Designing a minibinder for ribosomal protein uL16

The target is bacterial large ribosomal subunit protein uL16: MALAPARTKYRKSQKGSRKGNAKRGNTISFGEFGLQSLTRGPMTGQQIEAARVTISRHLKRKGKLWIRVFPHKPITKKPAETRMGSGKGPVEYYVAQIKPGAVLFELAGVPVSVAKEAFRLADAKLPFHCRFIVREGTAV

The starting design is a 67-residue minibinder: QKISLGMFMYLKWNAEAMSEEELVREARKRGYSEEIARKVARFLKEAVRKGEDLPARKLFKIYQAQQ

Computed backbone of the complex, before any changes:
Amino acid sequence: MALAPARTKYRKSQKGSRKGNAKRGNTISFGEFGLQSLTRGPMTGQQIEAARVTISRHLKRKGKLWIRVFPHKPITKKPAETRMGSGKGPVEYYVAQIKPGAVLFELAGVPVSVAKEAFRLADAKLPFHCRFIVREGTAV
Amino acid sequence: QKISLGMFMYLKWNAEAMSEEELVREARKRGYSEEIARKVARFLKEAVRKGEDLPARKLFKIYQAQQ
């Protein structure tokens, strides 16, 4: 008897999300410094806002901050009432799909030490492993 | 055509750092007409000028009510 096909739970189907590294938004476009994700995953609008507030507060409103992530994917609430299909409900929140290499935030108009610390504080609120990057040609 | 909440939040988050033209360009990249992109960008720049600090969802409802 030949081995029957293995049937893992149908959780494999999101294999299309094994997309490669970020091809767009992987370099600094606006500022001098950037926070770049090295890992993949969803980033909620709430996480984006929390990180933004953390950075802005650390900068004491100096400099400029750009958000490079766009929350395009709607996530529905998992309702108590679940129809025969997958649990379909109203949109509860949105997420940005982050690929490795994606720049999440950019800063300008502050010293590099201030930018590094602001990004360290913001990264602590995110489920990503990130690194600090500098725009090509930035002195110091 | 109406702007999505996601696009509105994105523009709102960048409204301090980006000019009106930059906001318009960002919306046009994502398929919005110049008319819609400029309406939203102008609304957001005015909110920044006034020192608005409402959550993005609440500000979106105000924008929608004015349309």

The target's site combines helical residues G45, I48, E49 and R52, strand residues K64 to I67 and E92 to Y94, and loop residues F30, R61, V69 to P71 and V91. The binder meets it mainly through its first helix. Every structure and binding effect described here is computed, and none is measured.

All mutations are in the binder. Each variant is built on and compared with the current lead, initially the starting design, and its mutations carry forward only if it takes over.

1. In the first helix, M7 rests against target F70 and E16 grazes target R61. What do M7E and E16D do? Prediction: The variant binds much more weakly. E7 still meets F70, while D16 has no lasting partner. A carboxylate probably suits the aromatic ring less well than methionine does, though the shorter D16 may also contribute.

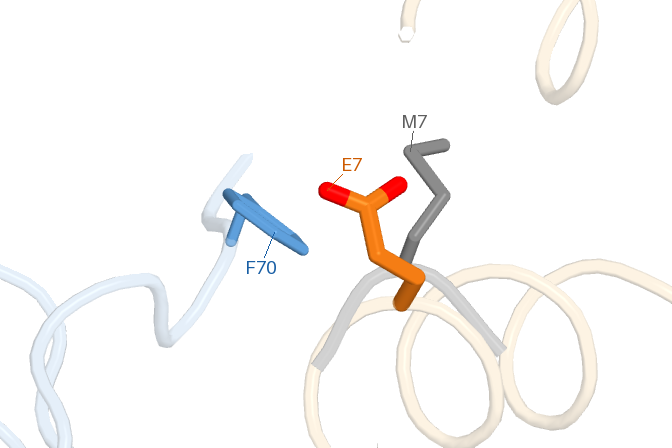
M7E beside target F70, with the old side chain gray, the new one orange and target residues blue. Dashes in these pictures mark polar contacts in a single prediction; a bond that most other predictions lack is treated as absent in the text.

2. L5 touches target Y94. W13, also in the first helix, lies against target G45, I48, R52, I67 and P71 and hydrogen-bonds to E49. How does L5P with W13L fare? Prediction: It ranks lower. P5 keeps Y94, but L13 reaches only I67. Binder M9 picks up target G45, and binder R57 loses its hydrogen bond to target E92. Leucine probably cannot fill the indole's space, and proline may disturb the helix.

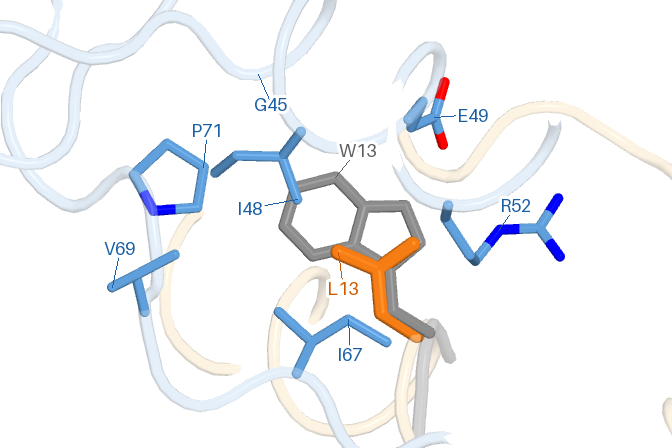
W13L among target G45, I48, E49, R52, I67 and P71.

3. M18, in a loop, contacts target F30 and W66, while K29 in the second helix has no regular partner. What follows from M18F and K29R? Prediction: The variant is expected to be a stronger binder and becomes the current lead. F18 keeps both aromatic neighbours, plausibly fitting them better with its own ring, and R29 stays clear of the target. Salt bridges appear from binder K12 to target E49 and binder D53 to target R52, and the binder's A56 backbone hydrogen-bonds to E49. Neither mutation is tested alone here.

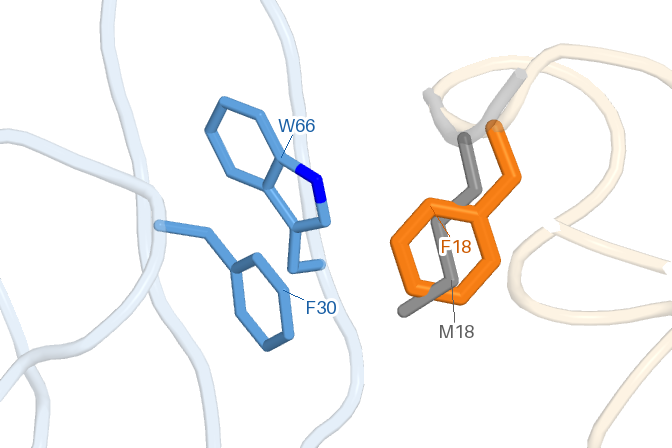
M18F beside target F30 and W66.

4. A17, in the first helix, sits against target W66, and A56 in the fourth makes that backbone bond to target E49. What happens with A17M and A56N? Prediction: The variant ranks far lower, and its placement on the target is too uncertain to assign contacts. Both mutations enlarge an alanine at the interface, so crowding is a possible cause.

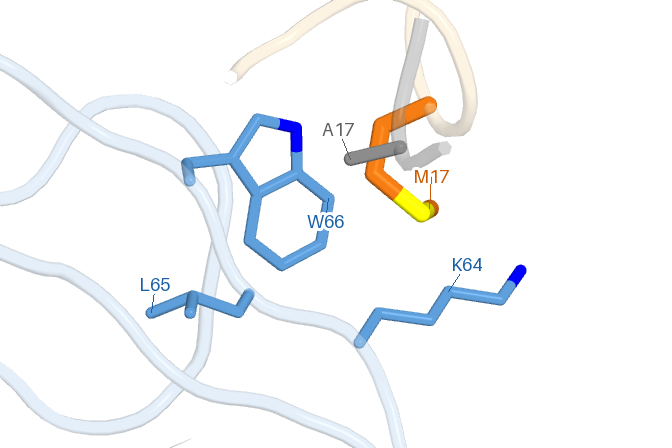
A17M near target K64, L65 and W66.

5. In the first helix, Y10 lies against target V69 and F70, and E16 now forms a salt bridge with target R61. How do Y10L and E16V affect binding? Prediction: Binding is expected to be much weaker, with no reliable model of the complex. Losing the ring, the charge or both could be responsible.

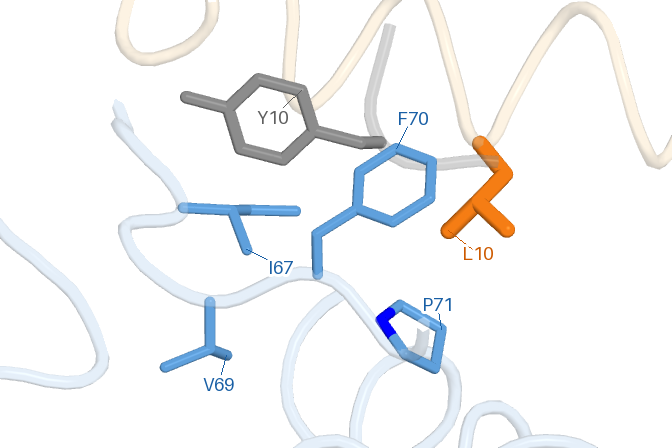
Y10L near target I67, V69, F70 and P71.

6. In the fourth helix, the A56 backbone bonds to target E49, and R57 hydrogen-bonds to the backbone of target E92. Where does A56L with R57F rank? Prediction: It ranks far lower. Neither new residue holds on to the target. Binder Y10 gains target R68, but the K12 and D53 salt bridges vanish, even as binder K12 leaves the like charge of target R52. Phenylalanine cannot donate arginine's hydrogen bond, which may help anchor this helix.

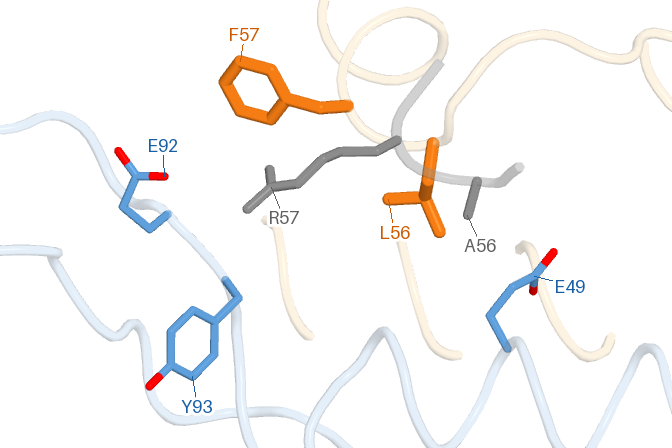
R57F and A56L near target E49, E92 and Y93.

7. L5 touches target Y94, while N14 in the first helix lies against target I67 and hydrogen-bonds to its backbone. What do L5Q and N14W do? Prediction: The variant is predicted to bind far more weakly, and no dependable arrangement emerges. Tryptophan may be too bulky where a small amide meets the target's strand, although L5Q could share the cost.

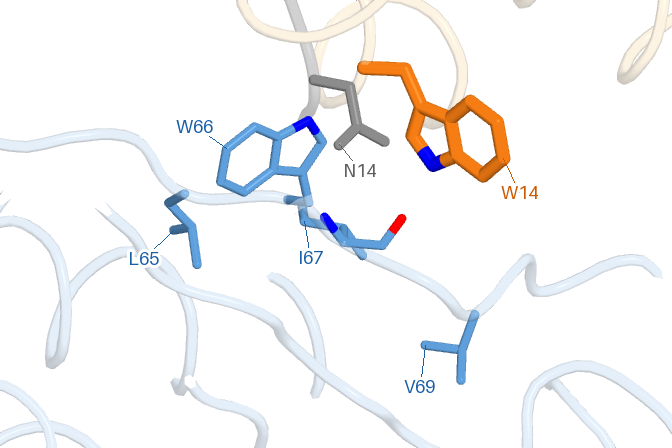
N14W near target L65, W66, I67 and V69.

8. A17 contacts target W66, and loop residue D53 pairs with target R52. What comes of A17Y and D53W? Prediction: A much weaker binder is expected. Y17 meets target R61, G63, K64 and L65 instead of W66, and W53 finds no steady partner. Binder E16 pairs with target R52, and binder E22 and F18 reach target K64. However, F18 leaves target F30, binder W13 leaves R52, and the A56 bond breaks. The larger residues seem to shift the binder, and the new contacts do not compensate.

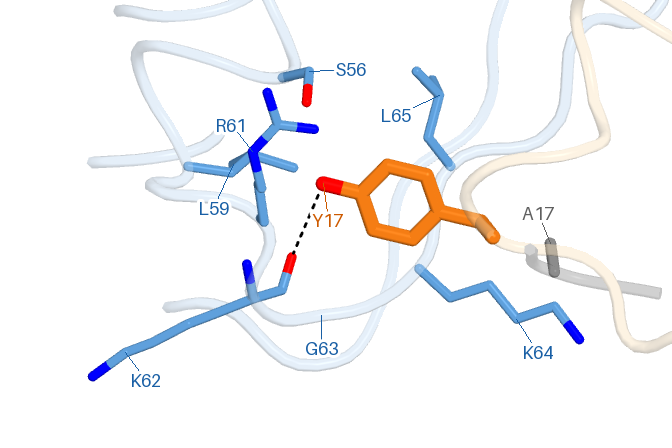
A17Y near target R61, G63, K64 and L65.

9. D53 forms a salt bridge with target R52, and the A56 backbone bonds to target E49. How does D53N with A56L compare? Prediction: It ranks lower. Both contacts disappear, along with the bridge from binder K12 to E49. Asparagine has roughly aspartate's shape without its charge, so the charge may matter, but A56L could also dislodge this region.

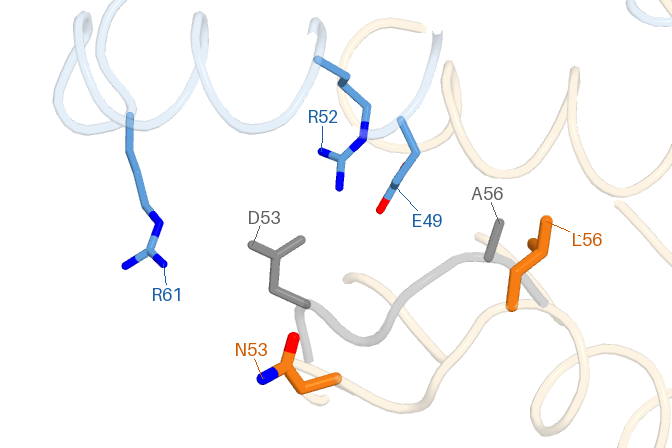
D53N and A56L near target E49, R52 and R61.

10. M9, in the first helix, touches target P71 and Y94, and R30 in the second lies against target F70. What is the effect of M9Y and R30S? Prediction: Modelled binding is much weaker. Y9 keeps only P71, and S30 loses F70. Binder Y10, K12 and W13 lose their links to target V69, E49 and G45, respectively. Serine is probably too short, and rigid tyrosine may fit less readily than flexible methionine.

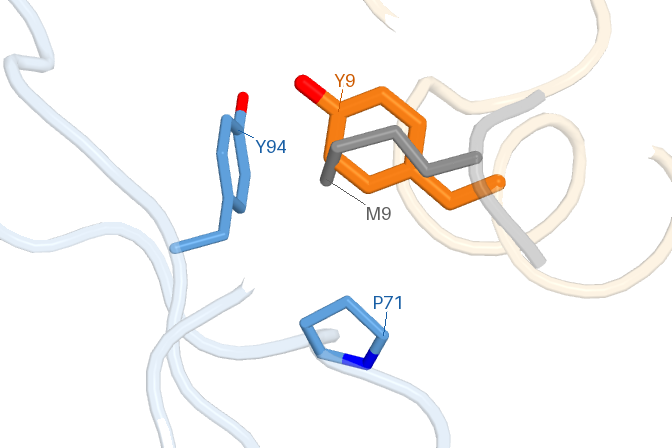
M9Y beside target P71 and Y94.

11. L5 contacts target Y94, and D53 pairs with target R52. How do L5Y and D53E fare? Prediction: The variant ranks far lower. Neither replacement keeps a stable contact, and binder K12 and A56 both lose their bonds to target E49. Since glutamate retains the negative charge, the salt bridge may also depend on side-chain length, unless Y5 shifts the whole binder.

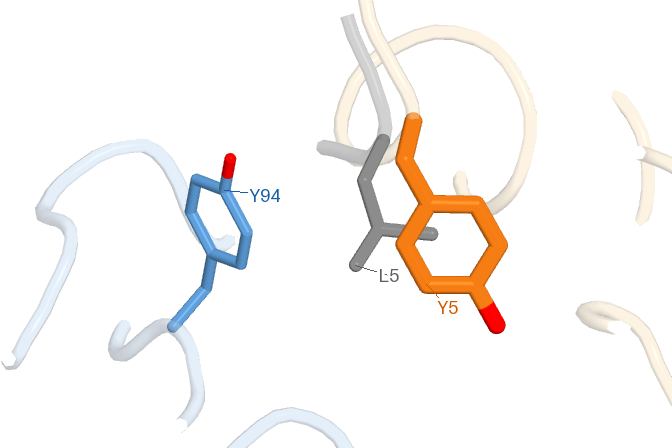
L5Y near target Y94.

12. L5 rests against target Y94, while A65 in the fourth helix has no regular target contact. What happens with L5E and A65E? Prediction: The variant is predicted to bind more tightly and takes over as the current lead. E5 stays against Y94 and adds a hydrogen bond to it, while binder E65 remains unengaged. That bond is the likeliest explanation, since a carboxylate suits a tyrosine hydroxyl, but A65E may help indirectly.

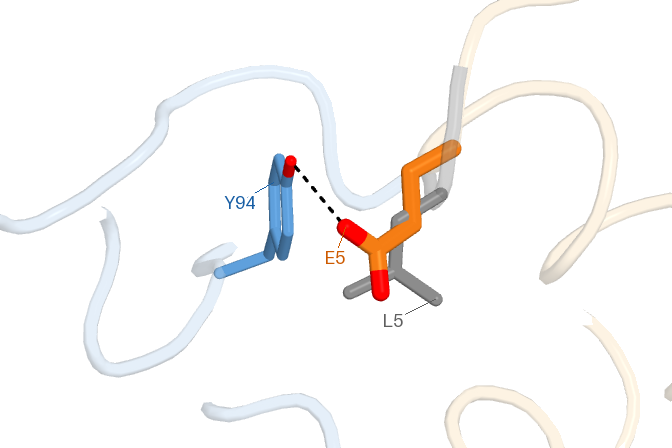
L5E beside target Y94.

13. E5 touches and hydrogen-bonds to target Y94, and F18 lies against target F30 and W66. What do E5L and F18M do? Prediction: Expected binding is much weaker. L5 and M18 keep the same neighbours, but the Y94 hydrogen bond, the D53 salt bridge and the A56 bond are gone. R29 and E65 remain, so this double reversal suggests that E5, F18 or both contribute to the earlier gains.

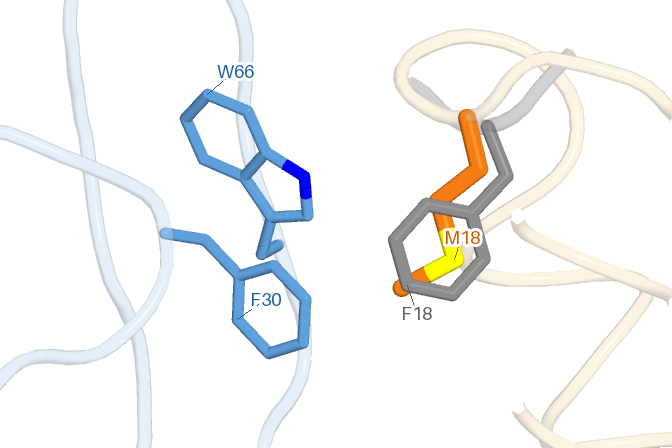
F18M beside target F30 and W66.

14. E5 hydrogen-bonds to target Y94, and A17 sits against target W66. Where does E5L with A17V rank? Prediction: The pair ranks far lower. L5 touches Y94 without the hydrogen bond. V17 spreads across target K64, L65 and W66, while binder D53 and A56 lose their bonds. Even valine may crowd the strand, and its branching suits helices poorly, though losing E5 could explain the drop too.

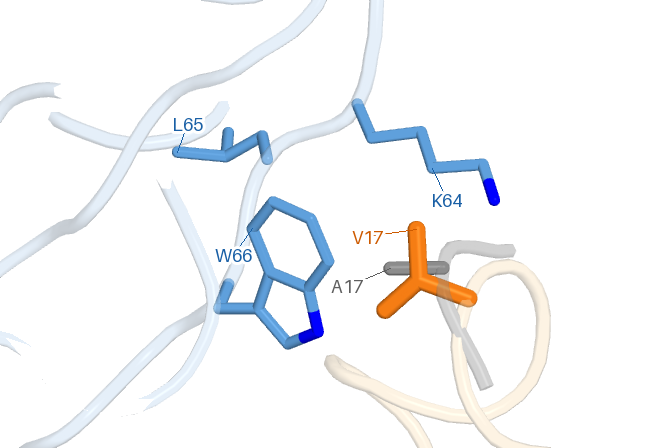
A17V beside target K64, L65 and W66.

15. Loop residue L54 only brushes target E49, and L59 in the fourth helix has no lasting target contact. What follows from L54Y and L59Q? Prediction: The variant ranks higher and becomes the current lead. Neither new side chain steadily meets the target, so the contacts do not explain the gain. An effect on the binder's own shape is possible.

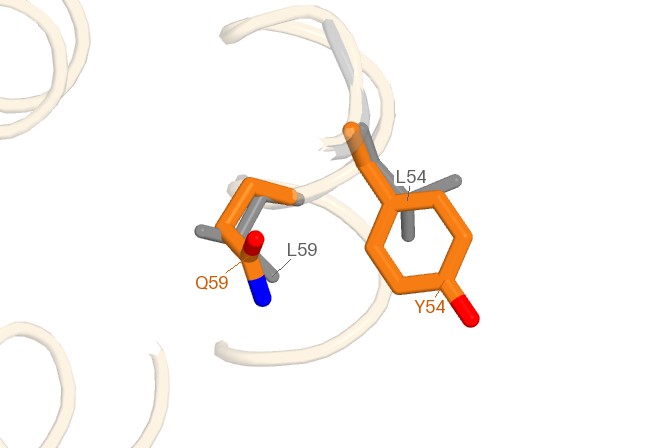
L54Y and L59Q, with no target residue close enough to be drawn.

16. W13 lies against target G45, I48, E49, R52, I67 and P71 and hydrogen-bonds to E49, while R30 contacts target F70. How do W13Q and R30E affect binding? Prediction: The variant is expected to be a far weaker binder, with no trustworthy placement. Glutamine can donate a hydrogen bond but lacks the indole's broad surface, and glutamate may suit F70 less well than arginine does.

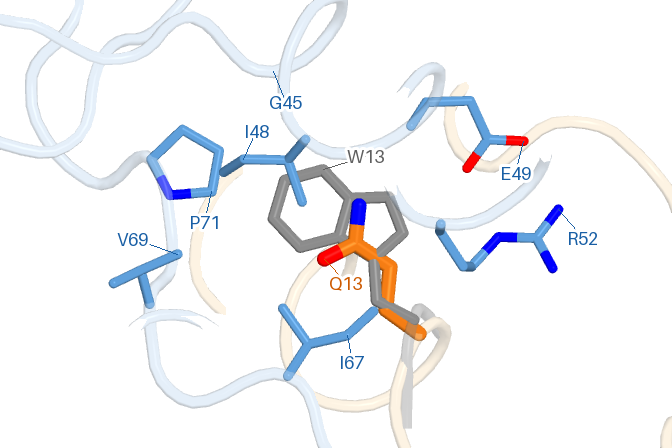
W13Q among target G45, I48, E49, R52, I67 and P71.

17. W13 spans the target's helix, I67 and P71. R57 now hydrogen-bonds to the backbones of target V91 and E92 and touches Y94. What comes of W13Y and R57F? Prediction: The variant ranks far lower, and its position on the target is unresolved. Tyrosine may not reproduce tryptophan's fit, but R57F also appears in variant 6 and could account for much of the loss.

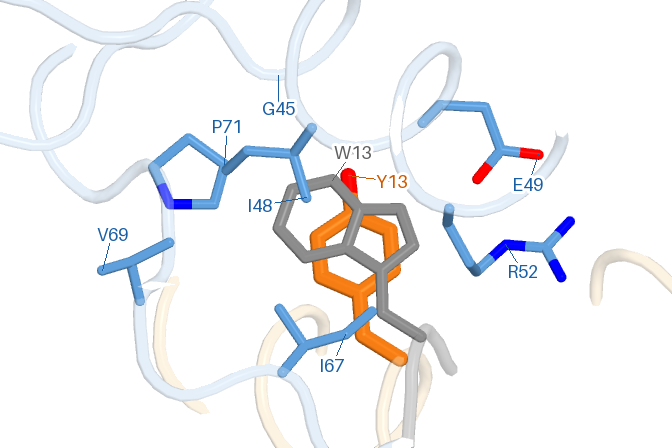
W13Y among target G45, I48, E49, R52, I67 and P71.

18. Y10 contacts target V69 and F70, and A17 contacts target W66. How do Y10F and A17L fare? Prediction: Computed binding is much weaker, and the model gives no credible docking arrangement. Y10F removes only a hydroxyl, so the bulkier L17 is the likelier cause, in line with the other enlargements there. A role for the hydroxyl is not excluded.

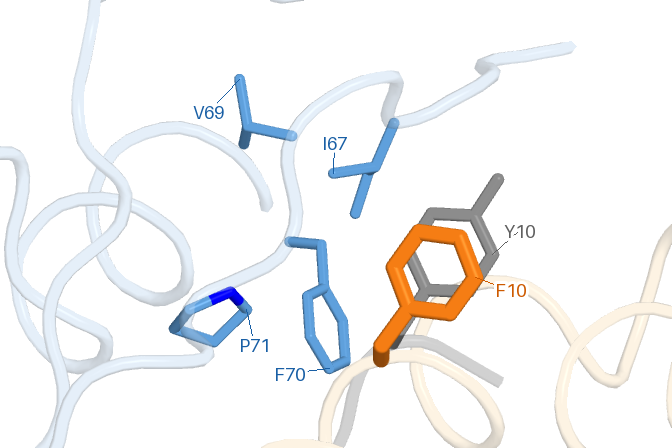
Y10F near target I67, V69, F70 and P71.

19. W13 lies between the target's helix and I67 and hydrogen-bonds to target E49, while A17 sits against target W66. What do W13R and A17N do? Prediction: The variant is predicted to bind far more weakly, and its contacts cannot be assigned reliably. Arginine might pair with E49, but it also brings positive charge near target R52 and the nonpolar I48 and I67. Asparagine may crowd W66.

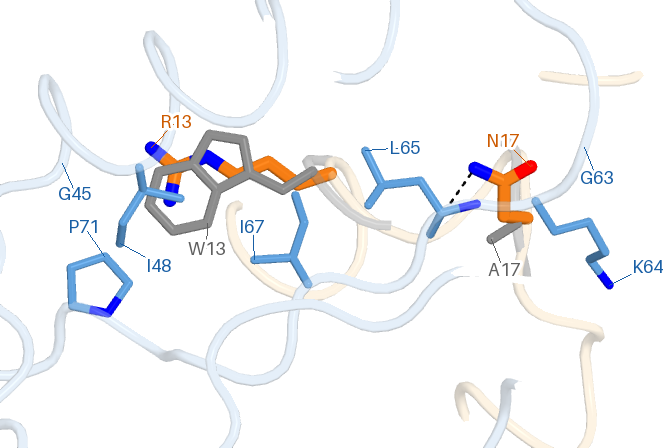
W13R and A17N near target G45, I48, K64, L65, I67 and P71.

The best design overall is variant 15, carrying L5E, M18F, K29R, L54Y, L59Q and A65E. It ranks far higher than the start, and its interface is predicted with confidence.

Its sequence is: QKISEGMFMYLKWNAEAFSEEELVREARRRGYSEEIARKVARFLKEAVRKGEDYPARKQFKIYQEQQ

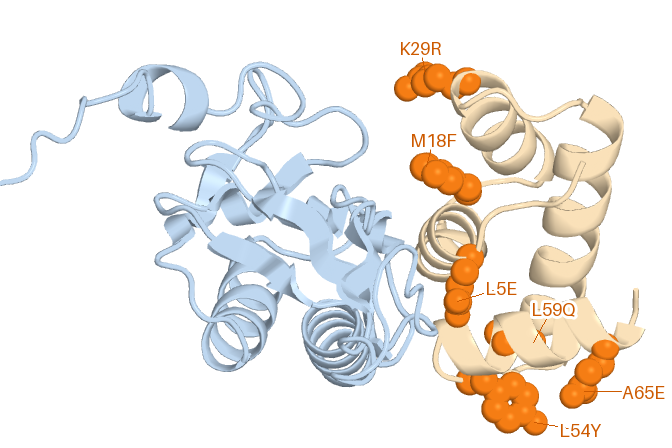
The final complex, with the target pale blue, the binder pale orange and side chains that differ from the start as orange spheres.

Because the mutations come in pairs, preferences at single positions are inferences. The predictions favor a first helix built around W13, whose broad ring covers target G45, I48, R52, I67 and P71 and hydrogen-bonds to E49. Nearby, they favor a small amide at binder position 14 for the target's I67 backbone, alanine at 17 against target W66, and phenylalanine at 18 against target F30 and W66. Binder M7, M9, Y10 and R30 supply long or aromatic side chains to cover the target's V69 to P71 loop.

Around this core, the predictions favor well-placed polar groups: binder E5 for target Y94, binder D53 for target R52, and binder R57 for the target's V91 and E92 backbones, with a small A56 whose backbone reaches target E49. They argue against replacing W13, enlarging binder positions 14, 17 or 56, putting an acid against target F70, or giving up the D53 and R57 contacts.